# Designing a nanobody against DsrE

The target is the bacterial sulfur reduction protein DsrE.

Target sequence: MNTDGKEKLFVVVNASGFNNMGRVKTALMFATVAAGADYRSVLYTVQDGVDIMIKGEIGKHEKCVPGSPSLSRRLNEALDAGVEILCCSQAVKNKGVEKKDLITGVGIAGAMTLIQLTAQARGILTF

Starting nanobody, numbered sequentially along the chain: QVQLVESGGGLVQPGGSLRLSCAASGFIRRIFLIGWYRQAPGKQRELVARFFWWWDIEYADSVKGRFTISGDNAKNTVYLQMNSLKPEDTAVYYCNAERHKPGNYGEIEEYWGQGTQVTVSS

This is the structural model for those sequences.
């Protein structure tokens, strides 16, 4: 077997925000599944997806729905699985957000980073 | 639990070079930051260089152009190449790593090595 396993890259791009929390949860879930399958899993957020990553914002919007995992739970599962989370630098700038305002461990990266990641990825999903 | 082991410190003359290594072991899957801090006697521990997710690099202004952080993700090891060393670089150099606390994205777990002494003197 001639695999460099740890460099099996999977990229999930999420543009969805709090007005479509179902899509956000799905993006997080697939990023988590990819990490569980031993991919390097990257969730790259653009547009409204950046709002998810601002400190305290999930708590303001999520609801307790019996039998449905919360947005907080989906995010914790993704991070526990080792999903790397990046926010688009232009979207962060446009929203007036600074790195200190983002959930600790969430990075900021430019468009070229996304292009390089997706060019190397073995799989890409968008939400 | 993560264990960090530093090596490569020593005594060097001004203008010299040293290369530090930090090997990470244990439950390393969730590390999102790894790098180097230093602490001189009587001073606060300060950032030297860090990787974010093994690709984004931050350097302290005092070391830019002289120090280079690099890594081998396959070996879970980071290196600090220190060139043009000055007496003010004398310090204990610590490897540091951070990961998200399992089950709580708002909190982190932080790990430190035991440190390796770097002394720059004539």
């Amino acid at each position: 077997m001639n695999t460099d396993g740890k460099e099996k890259l999977f990229v999930v791009v999420n543009a969805s925000g709090f007005n479509n929390m179902g899509r956000v949860k799905t993006a997080l879930m697939f990023a988590t599944v990819a990490a569980g399958a031993d991919y390097r899993s990257v969730l790259y957020t653009v547009q409204d997806g950046v709002d998810i990553m601002i400190k305290g914002e999930i708590g303001k919007h999520e609801k307790c729905v019996p039998g449905s995992p919360s947005l907080s739970r989906r995010l914790n599962e993704a991070l526990d699985a080792g999903v790397e989370i990046l926010c688009c630098s232009q979207a962060v700038k446009n929203k007036g957000v600074e790195k200190k305002d983002l959930i600790t461990g969430v990075g900021i990266a430019g468009a070229m980073t996304l292009i390089q990641l997706t060019a190397q990825a073995r799989g890409i999903l968008t939400f | 639990q993560v264990q960090l082991v530093e090596s490569g410190g020593g005594l060097v003359q001004p203008g010299g070079s040293l290369r530090l290594s930090c090997a990470a072991s244990g439950f390393i899957r969730r590390i999102f930051l790894i790098g180097w801090y230093r602490q001189a006697p009587g001073k606060q521990r300060e950032l030297v260089a860090r990787f974010f997710w093994w690709w984004d690099i931050e350097y302290a202004d005092s070391v830019k152009g002289r120090f280079t952080i690099s890594g081998d993700n396959a070996k879970n090891t980071v290196y600090l190449q220190m060139n043009s060393l000055k007496p003010e670089d004398t310090a204990v150099y610590y490897c540091n790593a951070e990961r998200h606390k399992p089950g709580n994205y708002g909190e982190i777990e932080e790990y430190w090595g035991q440190g390796t002494q770097v002394t720059v003197s004539s």

All structures and binding outcomes here are computed rather than measured, and reflect how a structure prediction model judges each interface.

## CDR1 and the neighbouring loops

The first candidate, R30N + W55Y, is predicted to bind far better than the starting design, which the model cannot place reliably on the target. N30 in CDR1 now hydrogen-bonds to the backbone of the target's helical residue D80, while Y55 in CDR2 rests against L86 on a target strand. Asparagine's short amide suits a close polar contact, and tyrosine offers a flat ring for covering a leucine. Either replacement could be responsible. Both are kept, and this design becomes the reference, the best so far against which new candidates are compared.

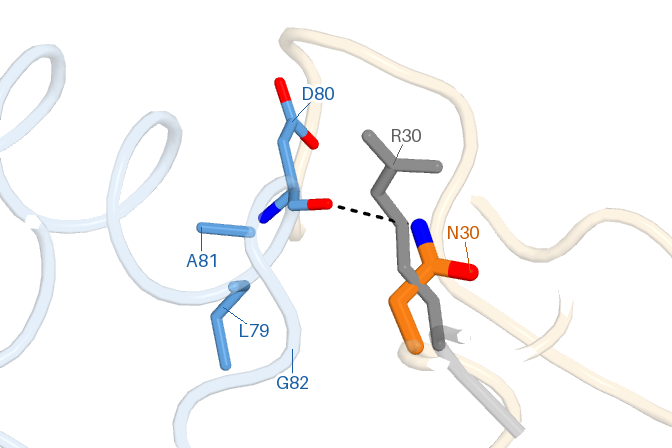
R30N beside target residues L79, D80, A81 and G82, with the old side chain in gray, the new one in orange and the target in blue. In every panel, a dashed line is a polar contact in that particular model; the text follows the consensus of the predictions, so the two can differ.

F32I + K101P ranks far worse. In the reference, F32 in CDR1 lies against the target loop at T104 and G105, and K101 in CDR3 only grazes the target's D80. After the change, the model finds no convincing placement. Isoleucine lacks the flat face of phenylalanine, and proline restricts the backbone of a loop, so either could upset the fit.

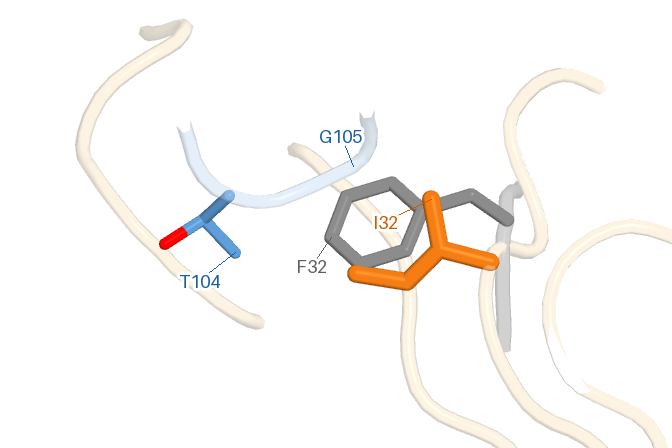
F32I with target residues T104 and G105.

With W53R + H100L, the nanobody is far less likely to bind, by the model. W53 in CDR2 normally leans on the target's E84 and hydrogen-bonds to the backbone of G105. H100 in CDR3 plays a similar double role, touching the target's L79 and bonding to the backbone of T104. The pose becomes uncertain with both rings gone. Leucine cannot make a side-chain hydrogen bond, and flexible arginine may be a poor substitute for a rigid indole.

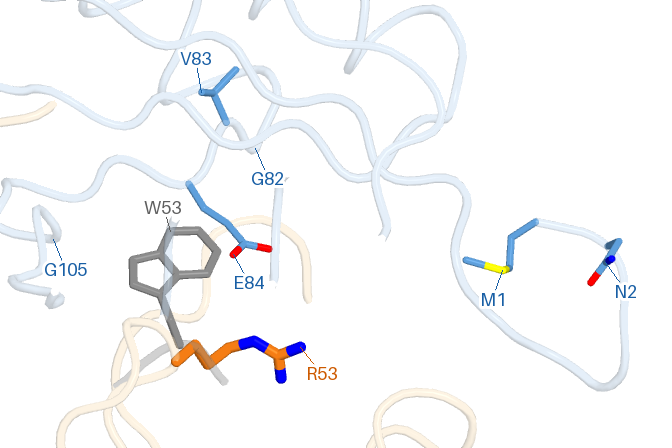
W53R with target residues G82, V83, E84 and G105.

F32T, on its own, is predicted to bind far worse. The phenyl ring over the target's T104 and G105 gives way to a small polar group, and no dependable pose remains. Glycine leaves its backbone exposed, a surface that a flat ring can cover well and threonine probably cannot reach. This also suggests that losing F32 may have been enough to undermine the earlier isoleucine candidate.

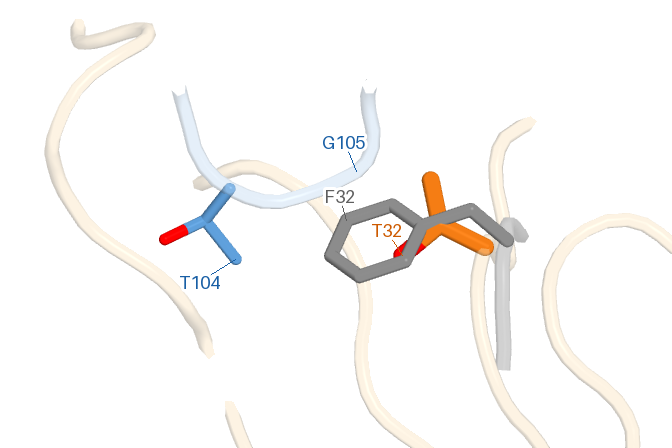
F32T with target residues T104 and G105.

## CDR2 and the target's strands

F32Y + Y55W ranks about level with the reference. Y32 covers the target's T104 and G105 as phenylalanine did, supporting the idea that this spot wants an aromatic ring. W55 stays against the target's L86 and adds a hydrogen bond to E84, while the binder's D56 loses its salt bridge to the target's K99. The reference stays. Since the original tryptophan is tolerated here, the opening gain may owe more to R30N, although the accompanying F32Y leaves that uncertain.

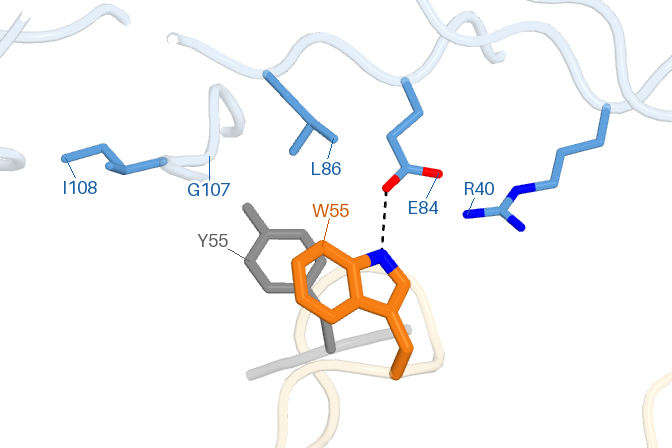
Y55W with target residues R40, E84, L86, G107 and I108.

F52L + W54R also leaves predicted binding essentially unchanged, and is not kept. In CDR2, F52 spreads across the target's K99, G105, V106 and G107, whereas leucine reaches only G105. Its neighbour W54 contacts the target's R40, T113 and L117 and hydrogen-bonds to E84. Arginine instead forms salt bridges with E7 and E84, while lying against the like-charged R40. The binder's W53 and Y55 pick up contacts too. Better charge pairing may be offsetting the lost aromatic coverage.

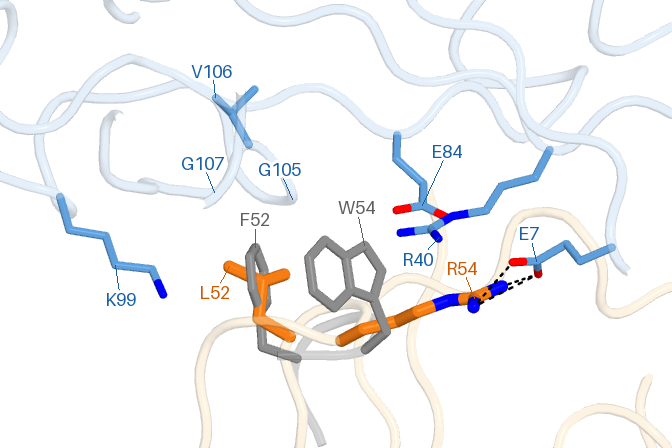
W54R and F52L with target residues E7, R40, E84, K99, G105, V106 and G107.

The model rates R29W + Y55W as less likely to bind. R29 in CDR1 makes a salt bridge with the target's D38 and a hydrogen bond to the backbone of Y39. Tryptophan gives up both and settles against the target's K6, while position 55 keeps its contact with L86. Because Y55W was tolerated in another pairing, the loss of arginine at this acidic loop is the likelier cause.

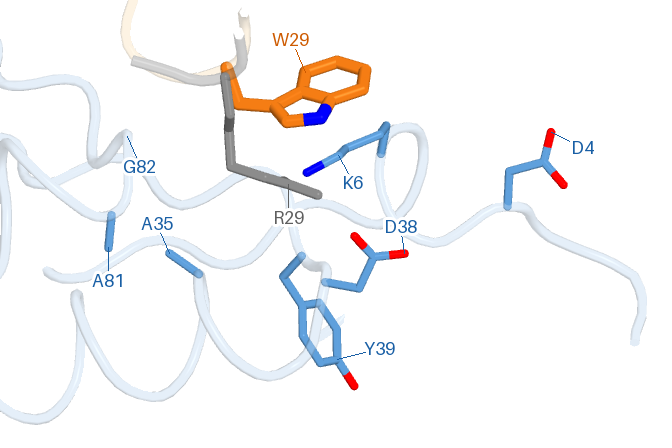
R29W with target residues D4, K6, D38 and Y39.

## The CDR3 and CDR2 sides of the interface

N104R + I108L makes no appreciable difference to the ranking, so the reference stands. The binder's residue 104 hydrogen-bonds to the target's N76 through its backbone, which arginine can do as well as asparagine. At binder position 108, leucine takes over isoleucine's contact with the target's T104. Both CDR3 interactions survive, which probably explains the tolerance.

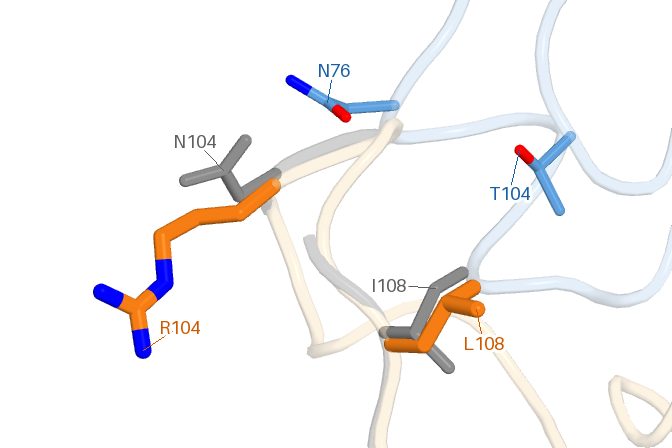
N104R and I108L with target residues N76 and T104.

F51Y + Y55D is predicted to bind worse. F51 in CDR2 only brushes the target's N2, and tyrosine makes no lasting contact. The more visible loss is at position 55, where aspartate no longer covers the target's L86. A short, charged side chain is a poor partner for leucine, and the nearby E84 may repel it. The whole pose shifts as well: the binder's W54 moves onto the target's G105 to G107, F52 leaves G105 and V106, and N30 loses its bond to D80.

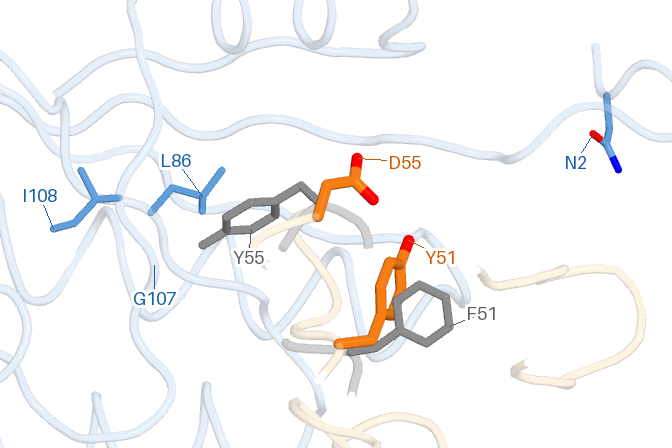
Y55D and F51Y with target residues N2, L86, G107 and I108.

N30L + Y105L ranks far below the reference. The binder's Y105 in CDR3 normally nestles among the target's helical S72, L75, N76 and L79 and the loop residue I103, with its backbone bonded to N76. Leucine is hydrophobic but smaller, and would probably fill this site less well. At position 30, it also has no side-chain donor for the backbone of the target's D80. The model cannot settle on a pose, and the damage cannot be divided between the replacements.

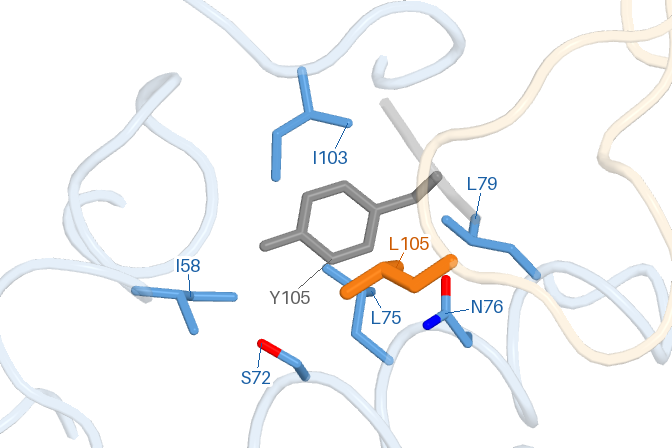
Y105L laid onto the reference pose, with target residues I58, S72, L75, N76, L79 and I103.

## Position 53 and the surface around D80

W53G makes the nanobody less likely to bind, by the model. Removing the side chain removes the contact with the target's E84 and the hydrogen bond to the backbone of G105. The binder's N30 also loses its hold on D80. As a lone replacement, this shows that the tryptophan matters to the prediction, perhaps partly by steadying CDR1 against the target.

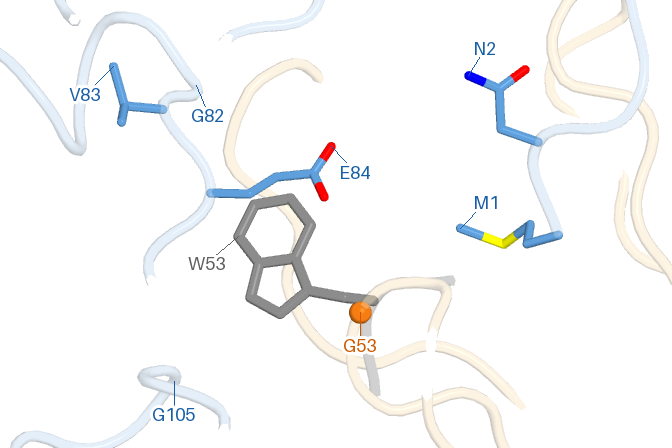
W53G with target residues G82, V83, E84 and G105.

W53Y + I108H ranks worse too. Tyrosine keeps a ring against the target's E84 but does not reproduce the hydrogen bond to G105, and H108 still touches the target's T104. The binder's R29 gains contacts with A81 and H100 with G105, yet N30 again releases D80 and the binder's Y105 slips off L79. Histidine may contribute to the decline, but the echo of W53G suggests that position 53 needs tryptophan's particular shape and hydrogen-bond donor.

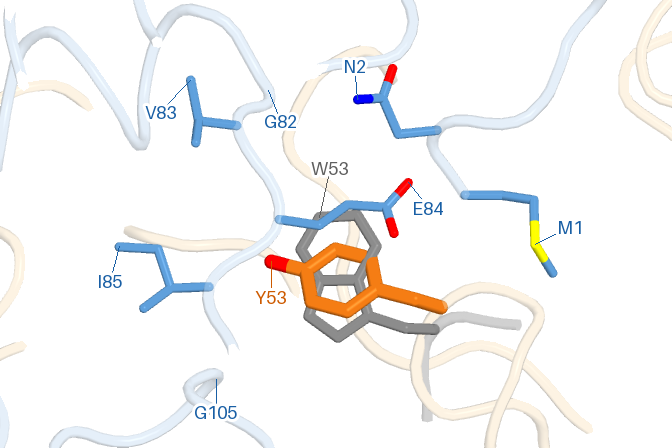
W53Y with target residues V83, E84, I85 and G105.

For I31E + P102R, predicted binding falls sharply. I31 in CDR1 has no consistent target contact and P102 in CDR3 only skims the target's D80, yet the candidate has no reliable pose. The contacts do not explain this. An effect on loop shape is possible, as is an unfavourable new charge.

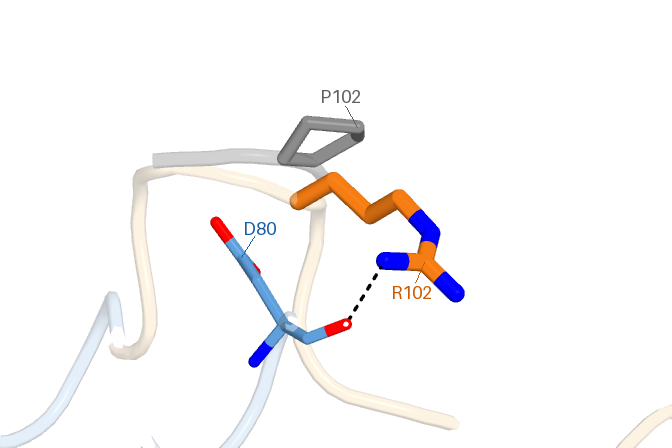
P102R with target residue D80.

## The target's charged residues and nearby loop

W54R alone is predicted to bind better and becomes the new reference. Arginine gives up tryptophan's contacts with the target's T113 and L117 and its hydrogen bond to E84, but forms a salt bridge with E7. It still lies against the target's R40, despite their shared charge. Next door, the binder's Y55 gains hydrogen bonds to R40 and E84. This charged patch seems to suit a polar network better than a bulky indole. The result also implies that F52L cancelled the benefit when the two were paired.

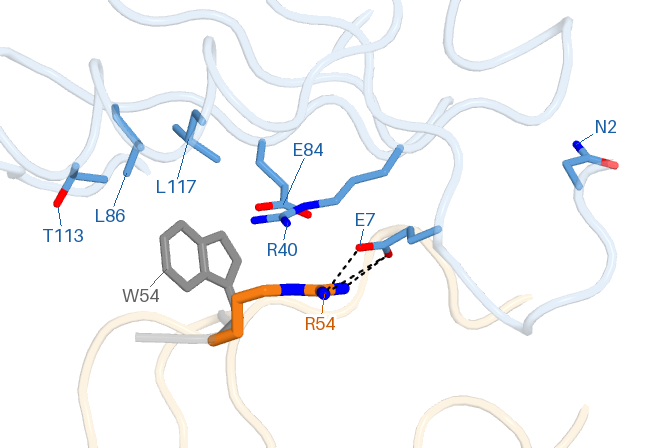
W54R with target residues E7, R40, E84, T113 and L117.

D56E + P102K ranks better than that reference, and both replacements are carried forward. E56 in CDR2 preserves the salt bridge to the target's K99, while K102, like the proline before it, only grazes D80. The binder's framework residue N73 gains a contact with the target's M1. Glutamate's longer reach may ease the pairing with lysine, and a positive charge near D80 may help, but the contacts single out neither. Proline is evidently dispensable at 102, which casts some suspicion on I31E in the earlier pair.

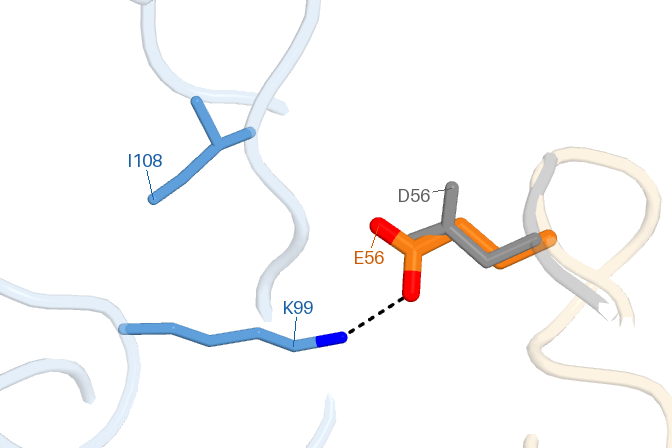
D56E with target residues K99 and I108.

F52V + G103S is predicted to bind far worse and is dropped. Valine makes only glancing contact with the target's K99 and G105, where phenylalanine covered these along with V106 and G107. In CDR3, S103 retains glycine's backbone hydrogen bonds to the target's N76 and D80 and adds another to D80. The binder's Y55 and E56 gain some packing, while N73 leaves M1. Given the apparent cost of F52L, the missing ring is the likelier explanation, though serine could also strain the loop.

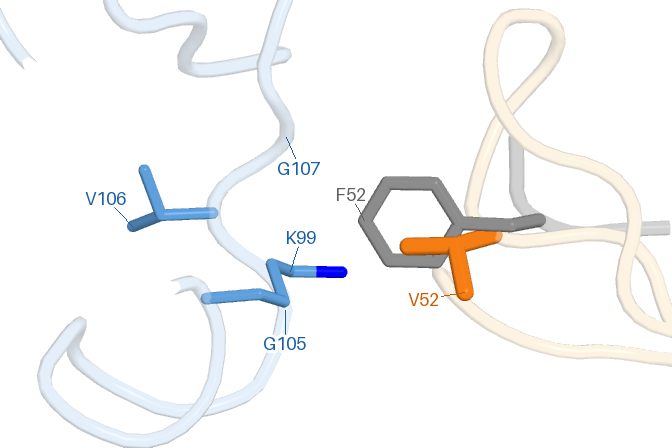
F52V with target residues K99, G105, V106 and G107.

## What DsrE wants from a binder

The best design overall carries R30N + W54R + W55Y + D56E + P102K. It ranks far better than the start and has a confidently predicted interface.

Final sequence: QVQLVESGGGLVQPGGSLRLSCAASGFIRNIFLIGWYRQAPGKQRELVARFFWRYEIEYADSVKGRFTISGDNAKNTVYLQMNSLKPEDTAVYYCNAERHKKGNYGEIEEYWGQGTQVTVSS

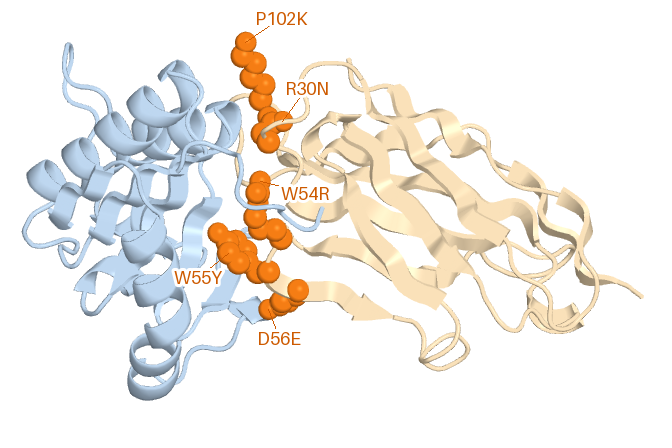
The final complex, with the target in pale blue, the binder in pale orange and the side chains that differ from the start as orange spheres.

The predictions favor aromatic side chains around the target's T104 to G107 stretch: phenylalanine, or apparently tyrosine, at binder position 32, phenylalanine at 52, and tryptophan at 53, where it also bonds to the backbone. A ring at 55 covers the target's L86. In CDR3, the binder's H100 and Y105 meet the helix around L79 and are worth keeping, though each was replaced only as part of a pair. Binder positions 104 and 108 look more forgiving.

Around those rings, the model favors matched polar partners. The binder's R29 pairs with the target's D38, N30 with the backbone of D80, and an acidic residue at 56 with K99. In the final complex, R54 bridges to the target's E7 and E84, while Y55 hydrogen-bonds to R40 and E84.

The predictions argue against shrinking the rings at 32, 52 and 53, putting aspartate beside the target's L86, or trading polar anchors for hydrophobic bulk. They also urge caution with residues such as the binder's I31, which may support the fit without touching the target.